The target is the alkaline shock family protein YloU from Pseudonocardia, possibly one domain of it.

Target sequence: MPDVPDRAADVAAAVLAHPDIARLDGGPFGTVASYRPGRRRLLGVRIGAGDEPVELAVVVRLGTPLPQLAEELGAVVRGVLGPVPVEVTFSDVVSAPGPAAARPGGDRPDP

The binder is a nanobody, numbered sequentially along the chain shown; its starting design was the first running best: QVQLQESGGGLVQAGGSLRLSCAAAGRTDGIIVMGWFRQAPGKEREFVGTMIRSNGRTYYADSVKGRFIISRDNAKNTVYLQMNSLKPEDTAVYYCAAVDEDDEDFGRFNYWGQGTQVTVSS

Here is the predicted structure of the unmutated complex.
Amino acid sequence: MPDVPDRAADVAAAVLAHPDIARLDGGPFGTVASYRPGRRRLLGVRIGAGDEPVELAVVVRLGTPLPQLAEELGAVVRGVLGPVPVEVTFSDVVSAPGPAAARPGGDRPDP
Amino acid sequence: QVQLQESGGGLVQAGGSLRLSCAAAGRTDGIIVMGWFRQAPGKEREFVGTMIRSNGRTYYADSVKGRFIISRDNAKNTVYLQMNSLKPEDTAVYYCAAVDEDDEDFGRFNYWGQGTQVTVSS
């Protein structure tokens, strides 16, 4: 287990480091996920087999036009995994720094 | 459990420099991203910059790019924010934050420090 690289966690780290990403999310049906032996299911990143696209599902902060952000996130994923197709689902868009940013919370996004 | 503690805040004149530190303690093996956020009076908390633990890659908000530098101590779970060419609009409480892959809330910054005040005077 520990001697196998956790590629989904590496992708998650790179995506969460991006300024416009508020959090990962499982998508509209909770299906964008990675199953990691001995660890909790990681929502928001799904690495498929072979030619299948890597899937991201993210909640984003309002600002960058979504087609441009999808291209930037594709480049982020490919920086980690090499040349793969990437599909991005934008599960929600939160307002530019909103009133809920002062606390970590259940259903309100933090920065 | 991860605990984050910021230090190094204070009063500085415009054009000056300040270095913030964020020490991570507790069960830190799962930390994959550390970052800095800030909140000015009457405004929402905003992204300042992040560093990916595995490769040291950094990202910055446009408003601080070229002036602020995130670095780390290889021997410790500590990240720094070097703030140069400070402006009055940089006045804020600065928070350290971390993403811990072993937490059930994985998928966002799930640990936060209590913040350190930075005040940049005319």

Nothing here was measured in a lab: the structures are modelled, and each effect was called from how a structure prediction model scored the interface.

Versus the running best, F109W was predicted to bind much worse. Phe109 sat in the binder's CDR3 and made only light contact with the target's Leu16. Trp109 touched Leu16 and Ala22 just as lightly, so the larger side chain bought little. The pose moved as well: binder Trp112 now packed against target Gly98, while binder Val33, in CDR1, lost its contact with target Ala17. The extra bulk of tryptophan was possibly hard to fit here. Phe109 stayed.

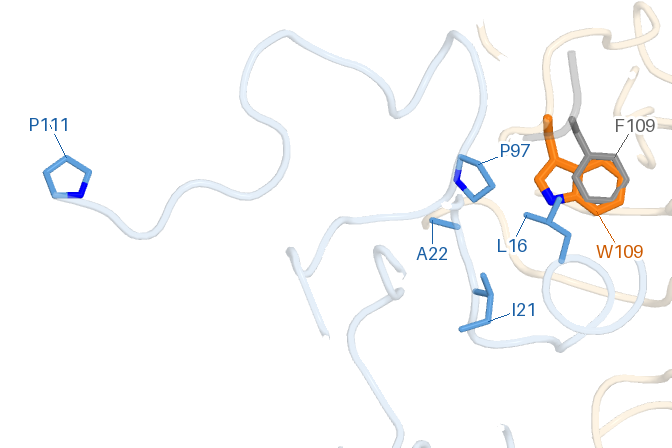
Close-up of F109W, with the old side chain in gray, the new one in orange and target residues, including Leu16 and Ala22, in blue. Each close-up shows one of several predicted models, with close polar atoms joined by dashes; the description keeps to bonds found in a majority of the models.

Summary for R108E: a predicted improvement. Binder Arg108, in CDR3, had packed against target Arg23, placing two positive side chains together. Glu108 packed against the same arginine with the opposite charge, which probably suited it better. The pose also shifted, and neighbouring CDR3 residues picked up target Arg41: Glu104 through a backbone-backbone hydrogen bond, Asp105 through packing and a salt bridge. R108E was carried forward into the running best.

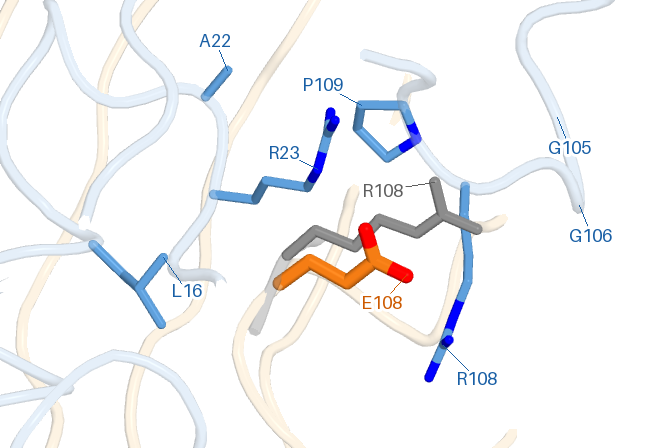
Close-up of R108E, with target residues including Leu16, Ala22 and Arg23.

The D103P variant brought a predicted loss of affinity. Asp103, in the binder's CDR3, had lightly touched target Arg40; Pro103 had no lasting contact with the target. In the shifted pose, Glu104 lost its backbone hydrogen bond with target Arg41, Asp105 no longer packed on that arginine, and Phe106 came away from target Ala9. A new contact between binder Arg45 and target Ala101 did not make up for this. Giving up a negative charge near an arginine may have contributed. Asp103 was kept.

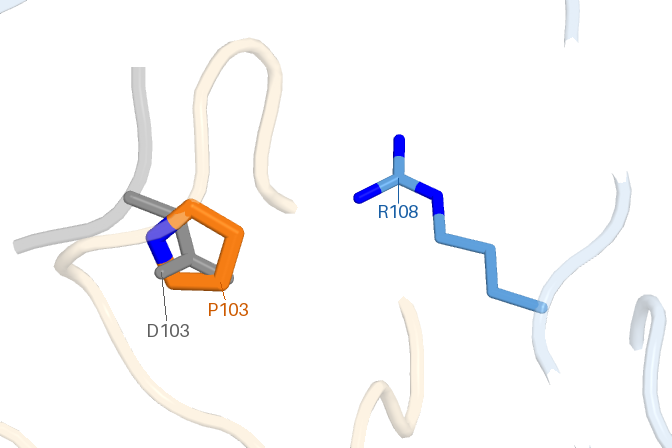
Close-up of D103P, with target residue Arg108.

Had I52R been adopted, the target was predicted to be held much more weakly. Ile52, in the binder's CDR2, packed on target Ala13, Ala14 and Ala17, a small nonpolar patch of helix. Arg52 still reached Ala13 and Ala14 but lost Ala17. With the pose shifted, binder Phe47 lost target His18, and binder Phe106 exchanged target Ala9 for Arg41. A charged side chain is likely a poor match for a cluster of alanines. The running best kept Ile52.

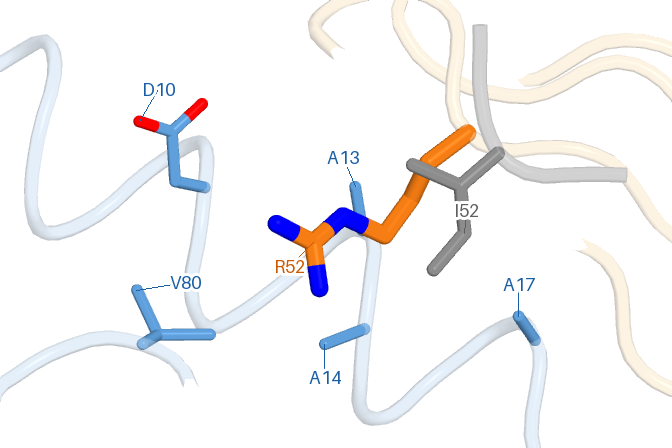
Close-up of I52R, with target residues including Ala13, Ala14 and Ala17.

The binder bearing V33D was predicted to stick to the target far worse than the running best. Val33, in CDR1, packed on target Ala13 and Ala17, beside the patch covered by Ile52. With Asp33 the model could not settle on a trustworthy arrangement, so there are no new contacts to interpret. Placing a negative charge against nonpolar alanines is a plausible cause. Val33 remained.

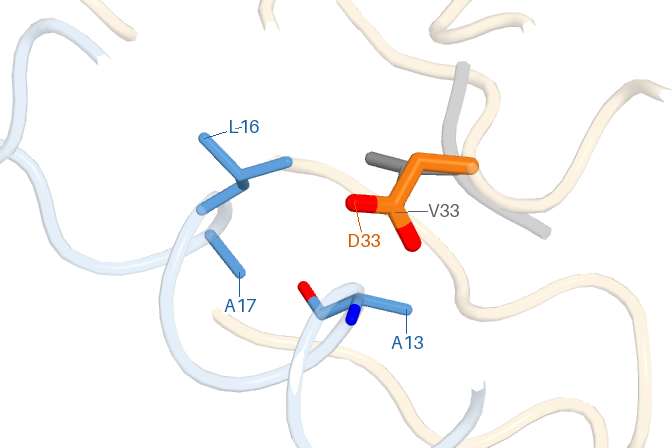
Close-up of V33D, with target residues Ala13, Leu16 and Ala17.

Versus the running best, E108D was predicted to bind about equally well. Glu108, gained earlier in CDR3, packed on target Arg23, and the shorter Asp108 did the same. Both side chains are negatively charged, which may be what matters most beside this arginine. With nothing gained, Glu108 stayed.

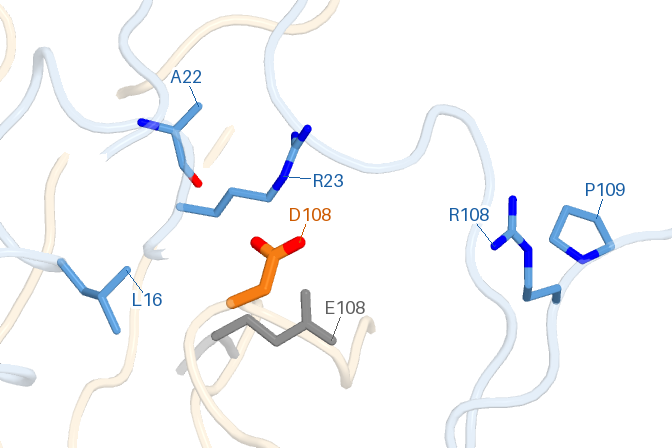
Close-up of E108D, with target residues including Leu16, Ala22 and Arg23.

Summary for Y59F: a neutral change, as predicted. Tyr59, in the binder's CDR2, packed on target Ala17 and Pro19, and Phe59 kept both contacts. The two side chains differ only by a hydroxyl group, so the aromatic ring probably does most of the work against these nonpolar neighbours. The running best kept Tyr59.

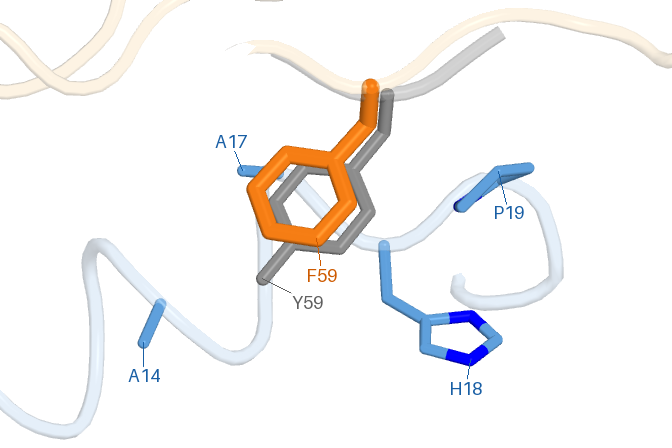
Close-up of Y59F, with target residues Ala14, Ala17, His18 and Pro19.

The D105A variant brought a predicted loss of affinity. Asp105, in CDR3, packed on target Arg41 and formed a salt bridge with it. Ala105 made no steady contact with the target. The pose shifted, and more was lost nearby: the salt bridge from binder Asp102 to target Arg40, and the backbone hydrogen bonds that Glu104 and Phe106 made with Arg41. Glu104 packed on Arg40 instead. Alanine has no charge to offer an arginine, which probably accounts for part of the loss. Asp105 was kept.

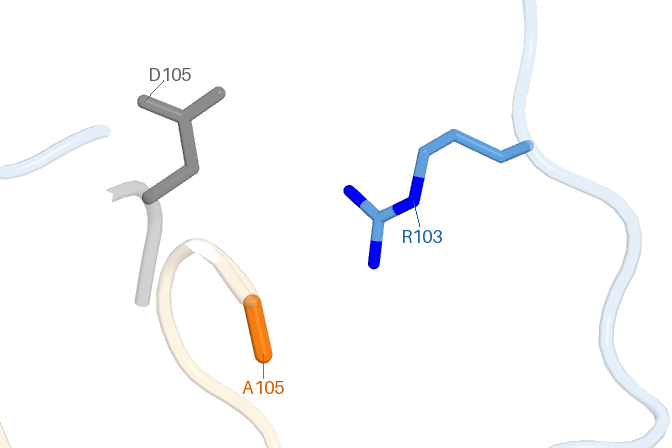
Close-up of D105A, with the old binder laid onto the new pose and target residue Arg103 drawn.

Had F106V been adopted, the target was predicted to be held more tightly, and it was indeed carried forward. Phe106, in the binder's CDR3, had packed on target Ala9, Arg36 and Leu42, with backbone-backbone hydrogen bonds to Arg41 and Leu43. Val106 kept both of those bonds but packed only on Leu42. The pose shifted, and Asp105 lost its packing on Arg41. On balance the side chains touched less of the target, so the contacts do not explain the gain.

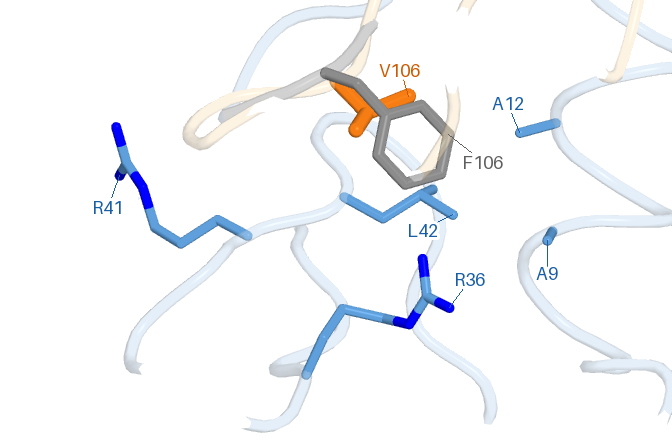
Close-up of F106V, with target residues including Ala9, Arg36, Arg41 and Leu42.

The binder bearing E101I was predicted to stick to the target better than the running best. Glu101, in CDR3, had formed a salt bridge with target Arg36 and a hydrogen bond to it through its own backbone, but it also sat close to target Asp6, another negative charge. Ile101 kept the backbone bond and packed on Arg36. Removing the repulsion from Asp6 may have outweighed losing the salt bridge. In the shifted pose, binder Ile32 gained target Ala12 and Asp105 packed on Arg41 again, while Glu108 lost its contact with Arg23. E101I joined the running best.

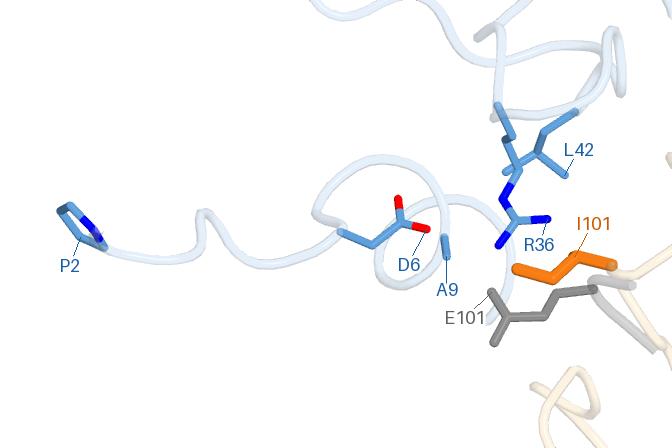
Close-up of E101I, with target residues including Asp6, Ala9, Arg36 and Leu42.

Versus the running best, I101V was predicted to bind about equally well. Ile101 packed on target Arg36 and made a backbone hydrogen bond to it. Val101 kept the packing, but that bond was no longer seen. Both residues are uncharged and nonpolar, so either one avoids repulsion from nearby Asp6, which may be why they came out level. Ile101 stayed.

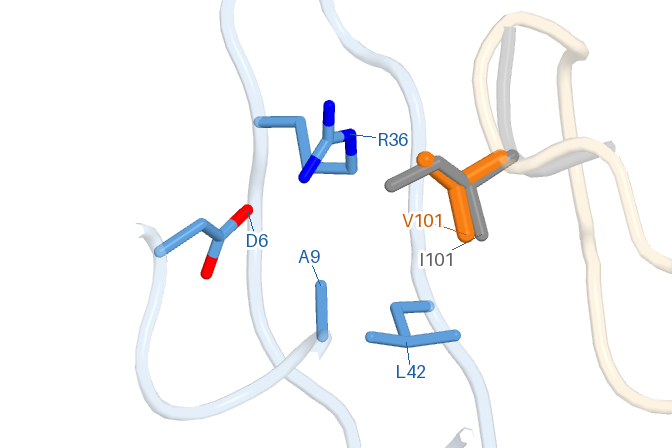
Close-up of I101V, with target residues Asp6, Ala9, Arg36 and Leu42.

Summary for V99I: a large predicted setback. Val99, in CDR3, packed on target Leu16, and so did the slightly larger Ile99. The differences lay elsewhere in the shifted loop. Ile101 left target Arg36 for Ala9 and Leu42, Asp102 gave up its salt bridge with Arg40 for a backbone hydrogen bond to it, and Glu104 lost its backbone bond with Arg41. The added bulk may have pushed the loop out of place. Val99 was kept.

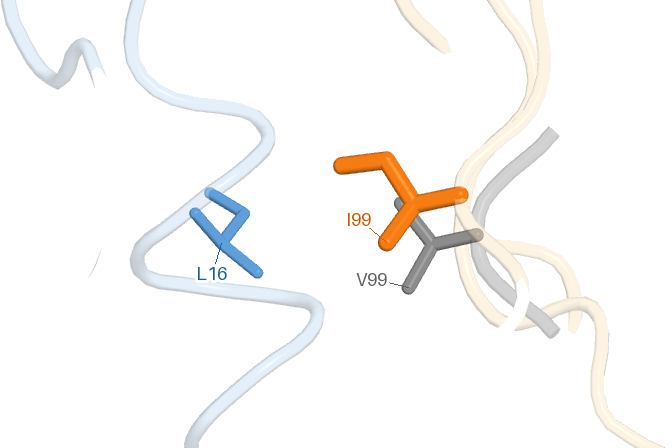
Close-up of V99I, with target residue Leu16.

The I32V variant brought a large predicted loss of affinity. Ile32, in the binder's CDR1, packed on target Ala12 and Ala13; the smaller Val32 reached only Ala13. The pose shifted, and CDR3 suffered too: Ile101 swapped target Arg36 for Ala9, Asp102 lost its salt bridge with Arg40, and Glu104 lost its backbone bond with Arg41. Valine may simply be too small to fill this spot. Ile32 stayed.

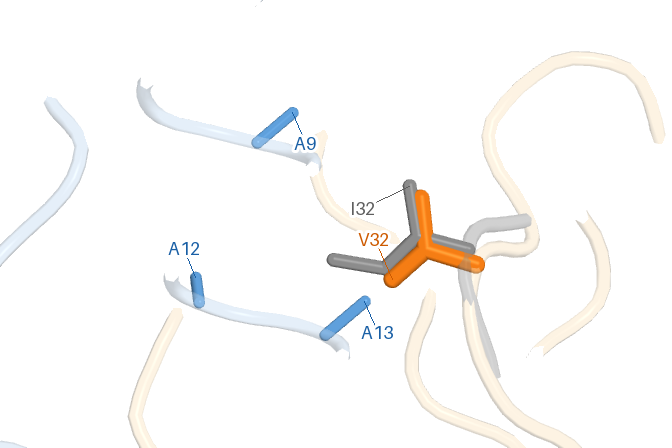
Close-up of I32V, with target residues Ala9, Ala12 and Ala13.

Had I52F been adopted, the target was predicted to be held much more weakly. Phe52, in CDR2, kept target Ala13 and Ala14 but lost Ala17, just as Arg52 had. Around it, Val33 lost its packing on Ala17, and Thr50 lost the hydrogen bond from its side chain to the backbone of Ala17. Binder Phe47 moved onto Ala17, Ile32 traded Ala12 for Ala9, and binder Arg27 came near target Arg40, a like charge. Phenylalanine is nonpolar, so its bulk is the likelier problem. Ile52 remained.

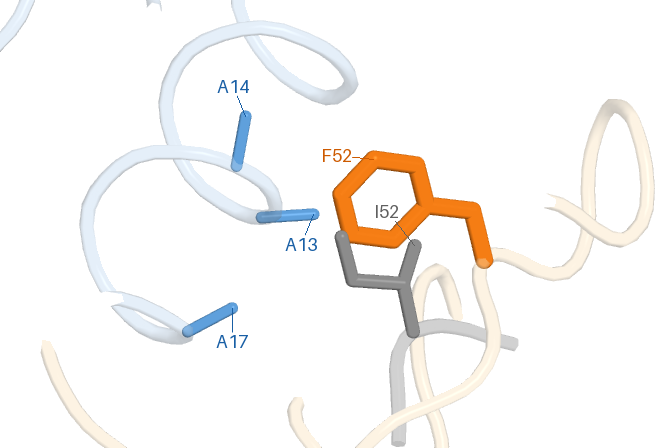
Close-up of I52F, with target residues Ala13, Ala14 and Ala17.

The binder bearing V106Q was predicted to stick to the target far worse than the running best. Val106, in CDR3, held target Arg41 and Leu43 through backbone-backbone hydrogen bonds. Gln106 lost both and only grazed Leu24 and Leu43. In the shifted pose, Ile101 came off Arg36, Asp102 exchanged its salt bridge with Arg40 for a backbone hydrogen bond, and Glu104 lost its bond with Arg41. Asp105 also contacted target Arg108, through packing and a salt bridge. A polar side chain may suit this spot poorly, since both phenylalanine and valine had kept the backbone bonds. Val106 was kept.

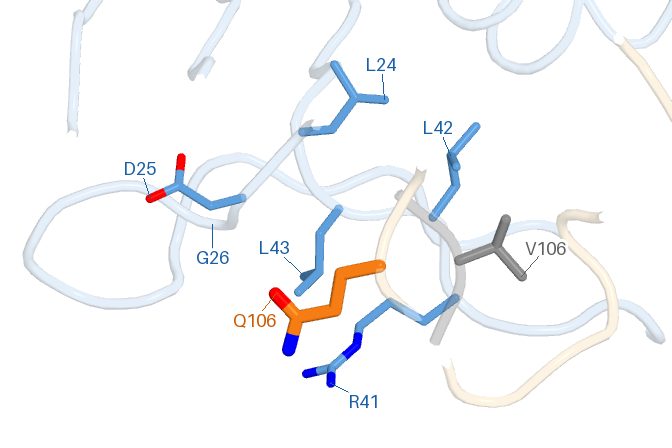
Close-up of V106Q, with target residues including Leu24, Arg41, Leu42 and Leu43.

Versus the running best, D105W was predicted to bind worse. Asp105 packed on target Arg41 and formed a salt bridge with it; Trp105 packed on Leu43 instead. The pose shifted, and Ile101 gained contacts with target Ala9 and Leu42. These extra nonpolar contacts did not compensate, perhaps because the negative charge facing Arg41 was gone, as it was with alanine. Asp105 stayed.

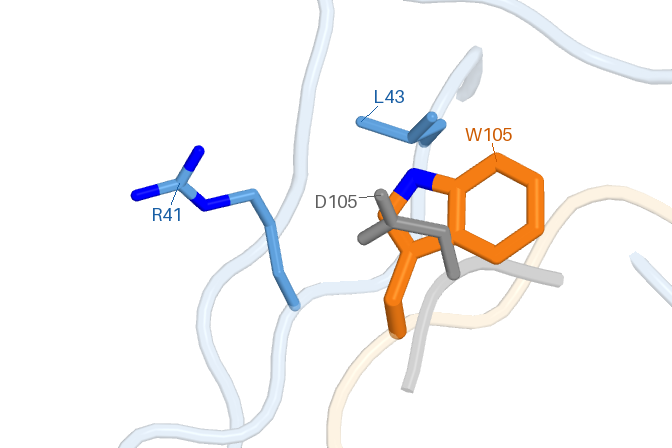
Close-up of D105W, with target residues Arg41 and Leu43.

The overall best design therefore carries R108E, F106V and E101I, and is predicted to bind far better than the starting design: QVQLQESGGGLVQAGGSLRLSCAAAGRTDGIIVMGWFRQAPGKEREFVGTMIRSNGRTYYADSVKGRFIISRDNAKNTVYLQMNSLKPEDTAVYYCAAVDIDDEDVGEFNYWGQGTQVTVSS

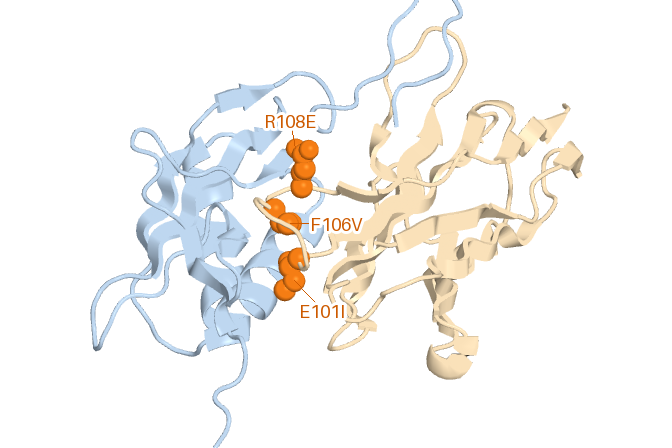
The whole final complex, with the target in pale blue, the binder in pale orange and the side chains that differ from the start as orange spheres.

The predictions favor a binder that meets this target in two ways. Against the helix alanines, Ala12 to Ala17, they favor closely fitted nonpolar side chains: isoleucine at 32 and 52, and valine at 33. Charge at 33 or 52, extra bulk at 52 and a smaller residue at 32 all scored much worse. An aromatic ring at 59 covers Ala17 and Pro19, with or without its hydroxyl. Valine at 99 suits Leu16 better than isoleucine does, though only that one swap was tried.

Against the strand arginines, the predictions favor acidic residues in CDR3. Asp105, facing Arg41, is the best supported, since neither alanine nor tryptophan could replace it. Asp103 also looks worth keeping, although proline was its only test. An acid at 108 did better than arginine, but its contact with Arg23 was later lost without harm, so its exact role is unclear. More negative charge is not always better: near Asp6, position 101 favors isoleucine or valine over glutamate. Position 106 favors valine, with glutamine the one to avoid, and its backbone bonds to Arg41 and Leu43 seem worth protecting. Tryptophan at 109 is also best avoided.